The target was the C-terminal cupin domain of a type II phosphomannose isomerase from the Parcubacteria group.

Target sequence: MEALEVRELPWGREEVLIKTDTVAVKLITVKPGQRNSLQRHARRAESWTILSDAGGTVHIDEAEMPAKEGAMFSVPVGALHRFTAPPDAEMKILEVWSGECDQNDIERLEDDYGRV

Starting nanobody, numbered sequentially along the chain: QVQLQESGGGSVQPGGSLTLSCAASGYTAFGLFMGWFRQAPGKENEGVAAINAVDGITTYADSVKGRFTISRDNAKDTVYLRMNSLKPEDTAIYYCASITYNRARRSVSLYWGQGTQVTVSS

The two are predicted to dock like this:
Amino acid sequence: MEALEVRELPWGREEVLIKTDTVAVKLITVKPGQRNSLQRHARRAESWTILSDAGGTVHIDEAEMPAKEGAMFSVPVGALHRFTAPPDAEMKILEVWSGECDQNDIERLEDDYGRV
Amino acid sequence: QVQLQESGGGSVQPGGSLTLSCAASGYTAFGLFMGWFRQAPGKENEGVAAINAVDGITTYADSVKGRFTISRDNAKDTVYLRMNSLKPEDTAIYYCASITYNRARRSVSLYWGQGTQVTVSS
């Protein structure tokens, strides 16, 4: 399978599989011990399916939950969210966007790499 | 190898209904993701509806919400798009897509169907 785009990030990698104005699908890889920014989106919702089996943590608003293989999470529009890989293994997530799929629709509240 | 085949397209008058089917063959896995997309003449692809294969959560484009319903048949490797209250702007080629995960190989695969035409006109 070939991704439409691959983005390398300080915490991992995004592979864009489908991208339209209303739906996007990405394969996310998070490096051991890393996490993406704490962020929210004004005009899209997301869903996550955990593909990896070594754990990690998902944060959505006030909830922190273990990232079990096959677990699913809904991220409503405006919800603060972040995922954190376990210290010794990658975390792999299928991420689906729904709503207005605009790469600039992001507010970062915390970022380990100074991108706020 | 998975193949997706759409069916159920055709011509209808405004206000009419159609149900599209997307049948998977060659491999039995429903994907992690099943979705319907459409492309109208002179326009970019638009995501129409999607369903998560595990928990059945659905999403819809605003333009079709309340009129279209995505569903799947647990036993037949088939996803459906029921389209009610059709409008001329729904005229397009409709494609289904599936994303599957092979746990043993830790790999993701994306499959597209060939498309089925829907035409809404007087």

All structures and outcomes described here were computed predictions of the binding interface, not measurements.

## Variant 1: position 54

V to I at position 54: predicted binding held steady versus the parent sequence, which was retained. Both side chains at this CDR2 position rested against target M72, so the extra methyl group found no new partner.

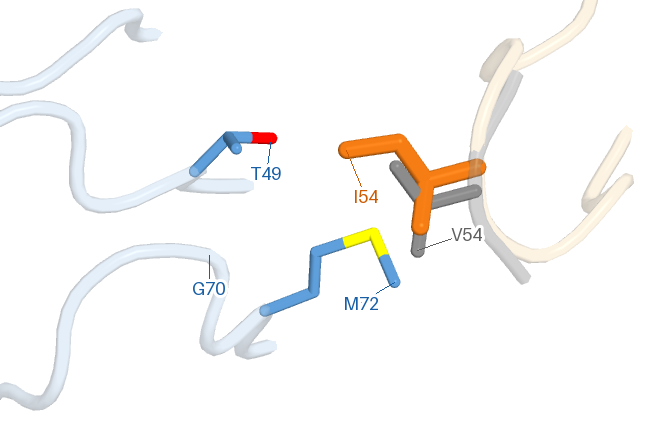
V to I at position 54, with the old side chain in gray, the new in orange, and target T49, G70 and M72 in blue. In every panel, a dashed line is a polar contact in that particular model; a bond that most other predictions lack is treated as absent in the text.

## Variant 2: positions 54 and 101

With V to Y at position 54 and Y to F at position 101, the modelled complex stayed about as strong as before, and neither edit was kept. Binder Y54 reached target T49 as well as M72. In CDR3, F101 still lay against target L51 but lacked the hydroxyl that had hydrogen-bonded to its backbone. The edits may have been individually neutral or may have offset each other.

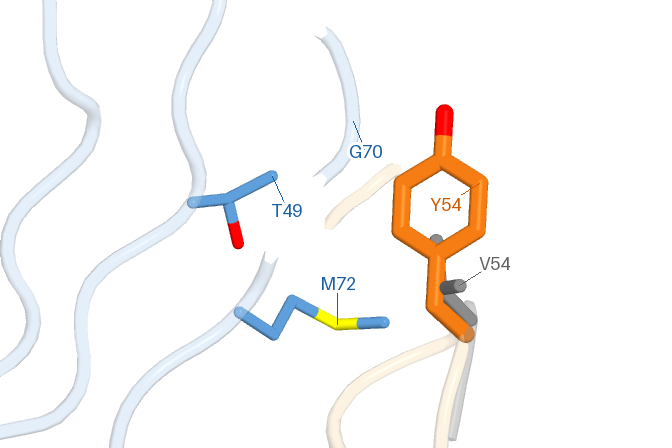
V to Y at position 54, beside target T49, G70 and M72.

## Variant 3: position 106

The binder with R to S at position 106 was a predicted hit comparable to the parent sequence, which remained in place. This CDR3 arginine had formed a salt bridge with target D53, whereas serine only grazed target K92. That charge pair apparently added little here, perhaps because water competed for both partners.

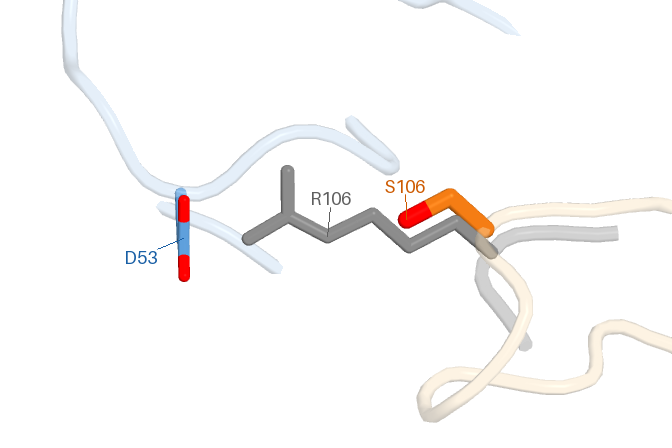
R to S at position 106, with target D53.

## Variant 4: positions 28 and 55

T to N at position 28 and D to N at position 55: predicted binding improved, and this variant became the parent sequence. Position 28, in CDR1, had no stable target contact before or after. In CDR2, D55 had lain against target M72, while N55 lightly brushed target E46, S47 and S74.

Elsewhere, binder V54, I57 and I99 gained contacts with target S47, S98 and I18, respectively. Binder L32 lost target L94, and the backbone hydrogen bond between binder G47 and target T22 disappeared. The benefit may have come from this redistributed packing, but neither edit could be credited alone.

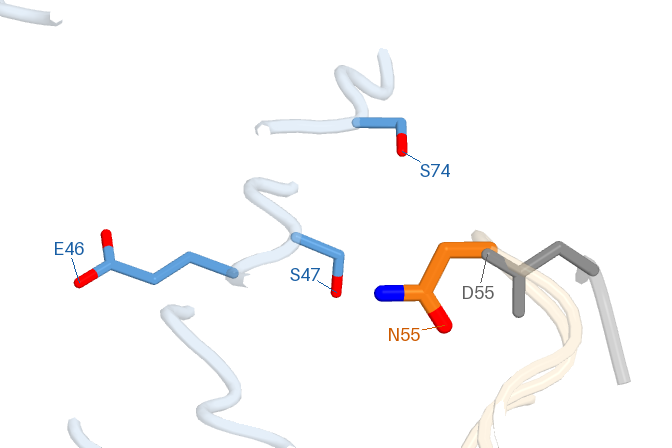
D to N at position 55 near target E46, S47 and S74, with the old binder overlaid on the new pose.

## Variant 5: positions 103 and 110

Owing to R to N at position 103 and L to I at position 110, the modelled complex weakened, and both CDR3 edits were dropped. Binder R103 had hydrogen-bonded to the backbone of target E69, a residue the shorter asparagine scarcely reached. Binder I110 kept target I18 but exchanged M1 for L17. Binder F33 and I99 also lost target I18 and L94, respectively, so either polar or hydrophobic losses could have been responsible.

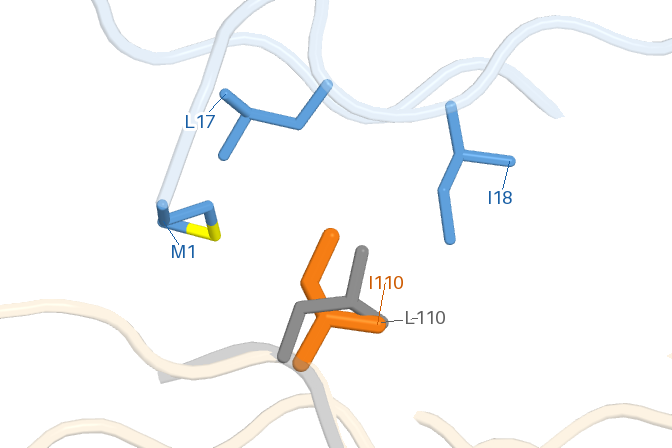
L to I at position 110, among target M1, L17 and I18.

## Variant 6: positions 57 and 108

The binder with I to L at position 57 and V to L at position 108 was a weaker predicted hit than the parent sequence and was set aside. In CDR3, V108 had nestled among target M1, L27, L51 and L94, of which leucine retained only L27. In CDR2, L57 gave up target S98. Since both edits preserved hydrophobicity, side-chain shape probably mattered at one or both sites.

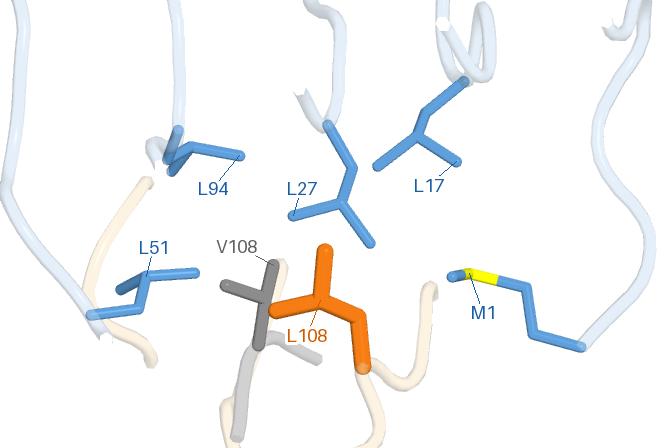
V to L at position 108, with target M1, L17, L27, L51 and L94.

## Variant 7: positions 59 and 106

T to N at position 59 and R to L at position 106: predicted binding deteriorated, and the parent sequence stood. In CDR2, N59 gained a hydrogen bond to target S98 but lost target T22. Binder R106, by now forming salt bridges with both target D53 and E69, gave way to a leucine with no lasting contact, and binder Y101 lost its hydrogen bond to target E69. Leaving this acidic patch may have been costly, although serine had been tolerated at position 106 earlier and the edit at 59 could also have contributed.

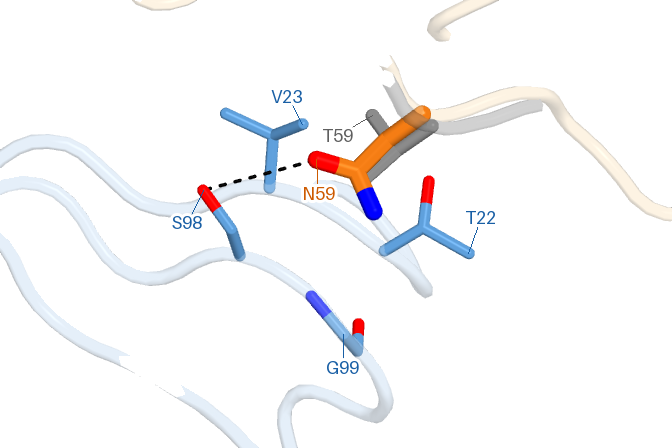
T to N at position 59, near target T22, V23, S98 and G99.

## Variant 8: position 99

Owing to I to V at position 99, the modelled complex strengthened, and the edit was carried into the parent sequence. This CDR3 isoleucine had touched L17, I18, V25 and L94 on the target's strands, whereas valine kept only V25 and L94. The contacts did not explain the gain, though a smaller branched side chain may have fitted this hydrophobic surface with less strain.

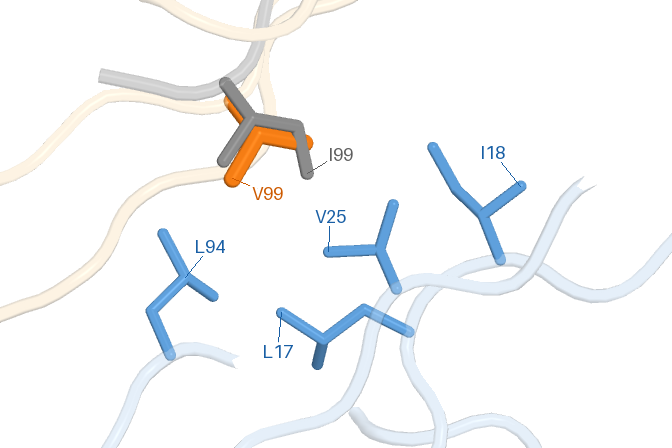
I to V at position 99, facing target L17, I18, V25 and L94.

## Variant 9: position 55

The binder with N to D at position 55 was predicted to be comparable to the parent sequence, so N55 stayed. The restored aspartate skimmed target E46, S47 and S74, as asparagine had, along with S98. This tolerance cast doubt on charge removal as the sole explanation for the gain in variant 4.

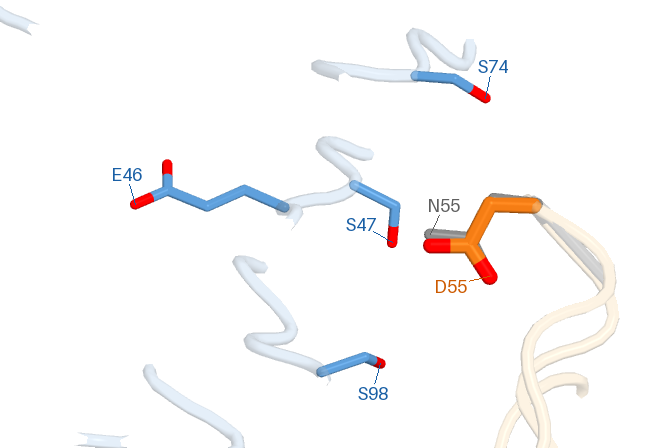
N to D at position 55, with target E46, S47, S74 and S98.

## Variant 10: positions 105 and 109

R to T at position 105 and S to A at position 109: computed binding held steady, and neither CDR3 edit was adopted. Position 105 had no persistent target partner in either form, and both residues at 109 only grazed target M1, leaving little to lose.

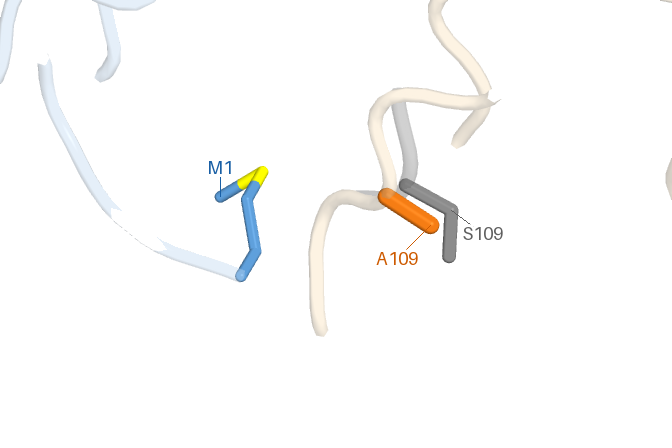
S to A at position 109, beside target M1.

## Variant 11: position 105

With R to T at position 105 alone, the modelled complex remained about as strong, and the parent sequence was unchanged. Neither residue engaged the target steadily, suggesting that this positive charge was dispensable.

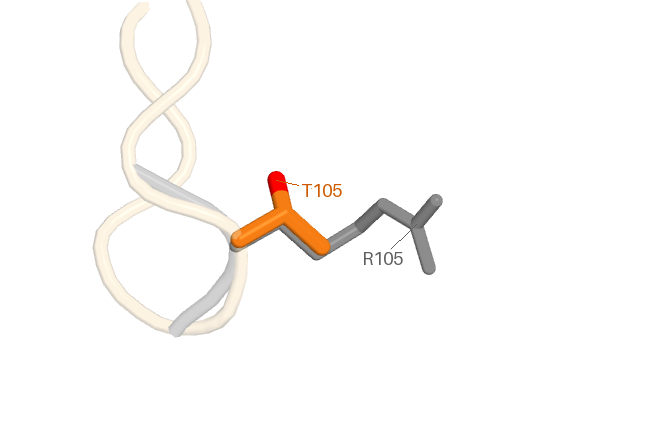
R to T at position 105, with no target residue near enough to be drawn.

## Variant 12: position 101

The binder with Y to K at position 101 was a far weaker predicted hit than the parent sequence and was rejected. Lysine still touched target L51 but lost the hydrogen bond to its backbone. It replaced tyrosine's hydrogen bond to target E69 with a salt bridge, while binder R106 lost its own bridge to that residue. The new charge pair thus seemed merely to displace another, and a flexible, charged chain was probably a poor substitute for an aromatic ring beside leucine.

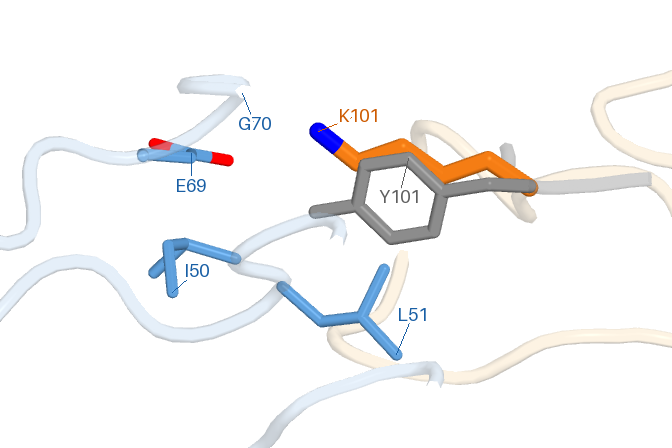
Y to K at position 101, with target I50, L51, E69 and G70.

## Variant 13: positions 55 and 109

N to Q at position 55 and S to W at position 109: predicted binding deteriorated versus the parent sequence, which was kept. Binder Q55 only brushed target M72, and W109 found no stable partner. The nanobody shifted, its framework E44 approaching the like-charged target D21 while its F33 lost target I18. Added bulk at one or both peripheral sites may have disturbed the fit.

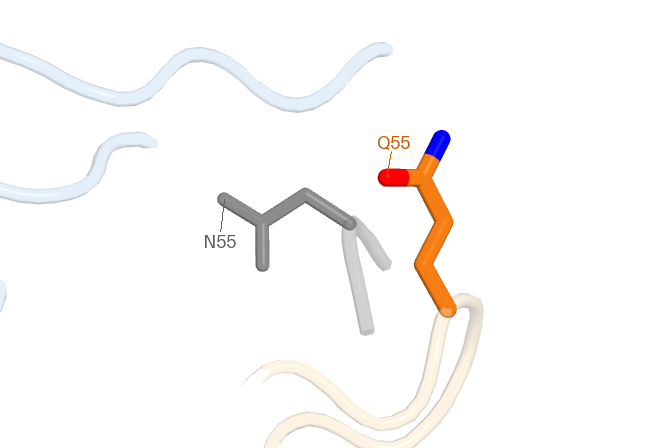
N to Q at position 55, with the old binder overlaid on the new pose and no target residue near enough to be drawn.

## Variant 14: positions 33 and 110

Owing to F to H at position 33 and L to F at position 110, the modelled complex weakened greatly, and both edits were discarded. In CDR1, F33 had covered target I18, V23, V25 and V96, but the smaller, more polar histidine reached only V96. Binder F110 preserved contact with target M1 and I18, while binder R106 lost its salt bridge to target E69. Uncovering the hydrophobic strands seemed the likeliest cause, although the edits were not separated.

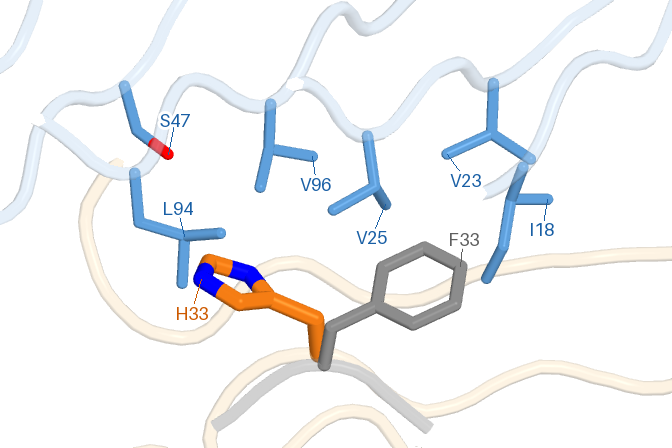
F to H at position 33, facing target I18, V23, V25, S47, L94 and V96.

## Variant 15: positions 54 and 110

The binder with V to L at position 54 and L to D at position 110 was predicted to be a much weaker hit and was not pursued. Binder L54 kept target M72 but lost S47, and binder D110 kept target M1 but lost I18. The nanobody also moved, breaking the hydrogen bond from its N52 to target S47 and bringing its E44 near target D21. A carboxylate is costly to bury against nonpolar residues, which plausibly contributed.

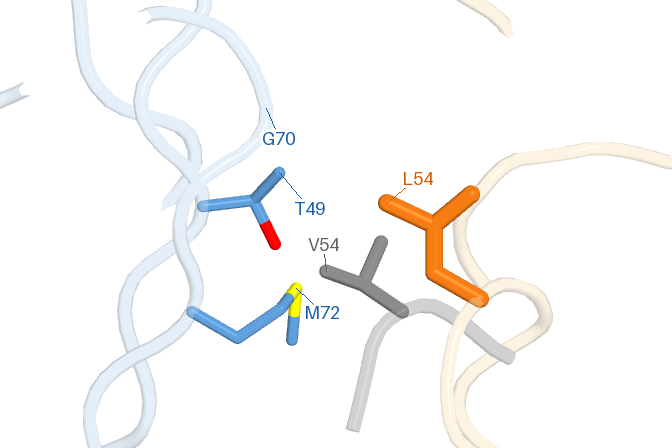
V to L at position 54 near target T49, G70 and M72, with the old binder overlaid on the new pose.

## Variant 16: position 101

Y to F at position 101: predicted binding held steady, and the parent sequence kept its tyrosine. Phenylalanine lay against target T49 and L51 but made neither hydrogen bond, to the L51 backbone or to E69. Set beside the lysine result, this suggested that the ring mattered more than the hydroxyl.

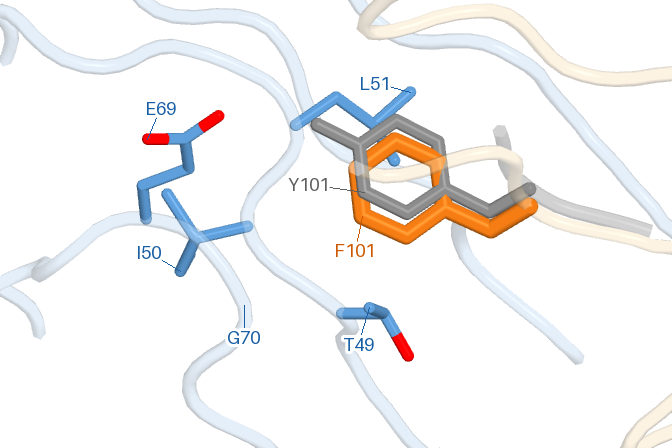
Y to F at position 101, with target T49, I50, L51, E69 and G70.

## Variant 17: positions 31 and 54

Owing to G to L at position 31 and V to A at position 54, the modelled complex weakened, and neither edit was retained. Position 31, in CDR1, made no steady target contact either way, while binder A54 kept target M72 but lost S47. Binder L32 moved from target M72 to L51 and L94, and binder I57 and V99 lost target S98 and V25, respectively. Either the loss of a flexible glycine or the smaller residue at 54 could have altered the packing.

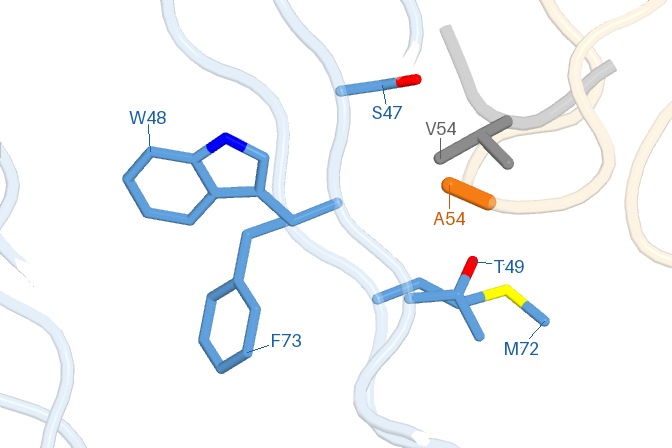
V to A at position 54, among target S47, W48, T49, M72 and F73.

## The resulting design

The best design was variant 8, which carried T to N at position 28, D to N at position 55 and I to V at position 99. It was predicted to bind far better than the starting nanobody, and its interface was modelled with confidence.

Final sequence: QVQLQESGGGSVQPGGSLTLSCAASGYNAFGLFMGWFRQAPGKENEGVAAINAVNGITTYADSVKGRFTISRDNAKDTVYLRMNSLKPEDTAIYYCASVTYNRARRSVSLYWGQGTQVTVSS

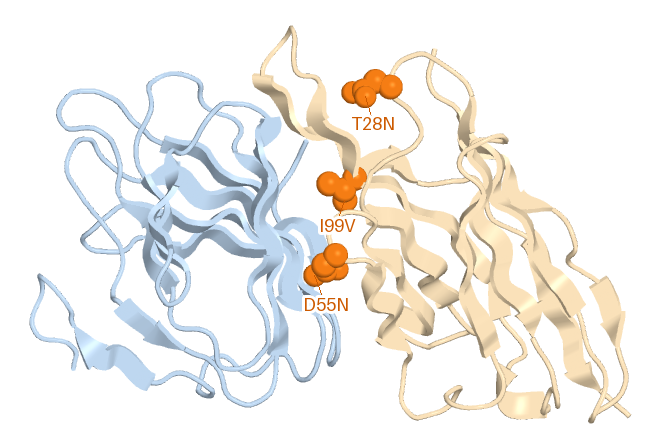
The whole final complex, with the target in pale blue, the binder in pale orange and the side chains that differ from the start as orange spheres.

The predictions favored closely fitted nonpolar side chains over the target's strands: binder F33 against target I18, V23, V25 and V96, and valine rather than isoleucine at binder position 99, against target V25 and L94. Binder V108 and L110 extended this cover to target M1, although they, like F33, were edited only in pairs. Position 101 favored an aromatic ring beside target L51. Around this core, binder N52 and V54 engaged target S47, binder I57 and T59 met target S98, and binder R103 and R106 lay at the acidic patch of target D53 and E69, though their individual value remained uncertain.

The predictions disfavored lysine at 101 and, on the evidence of paired edits, polar or charged residues at 33 and 110, added bulk at 55 or 109, and altered branching at 57, 108 or 110.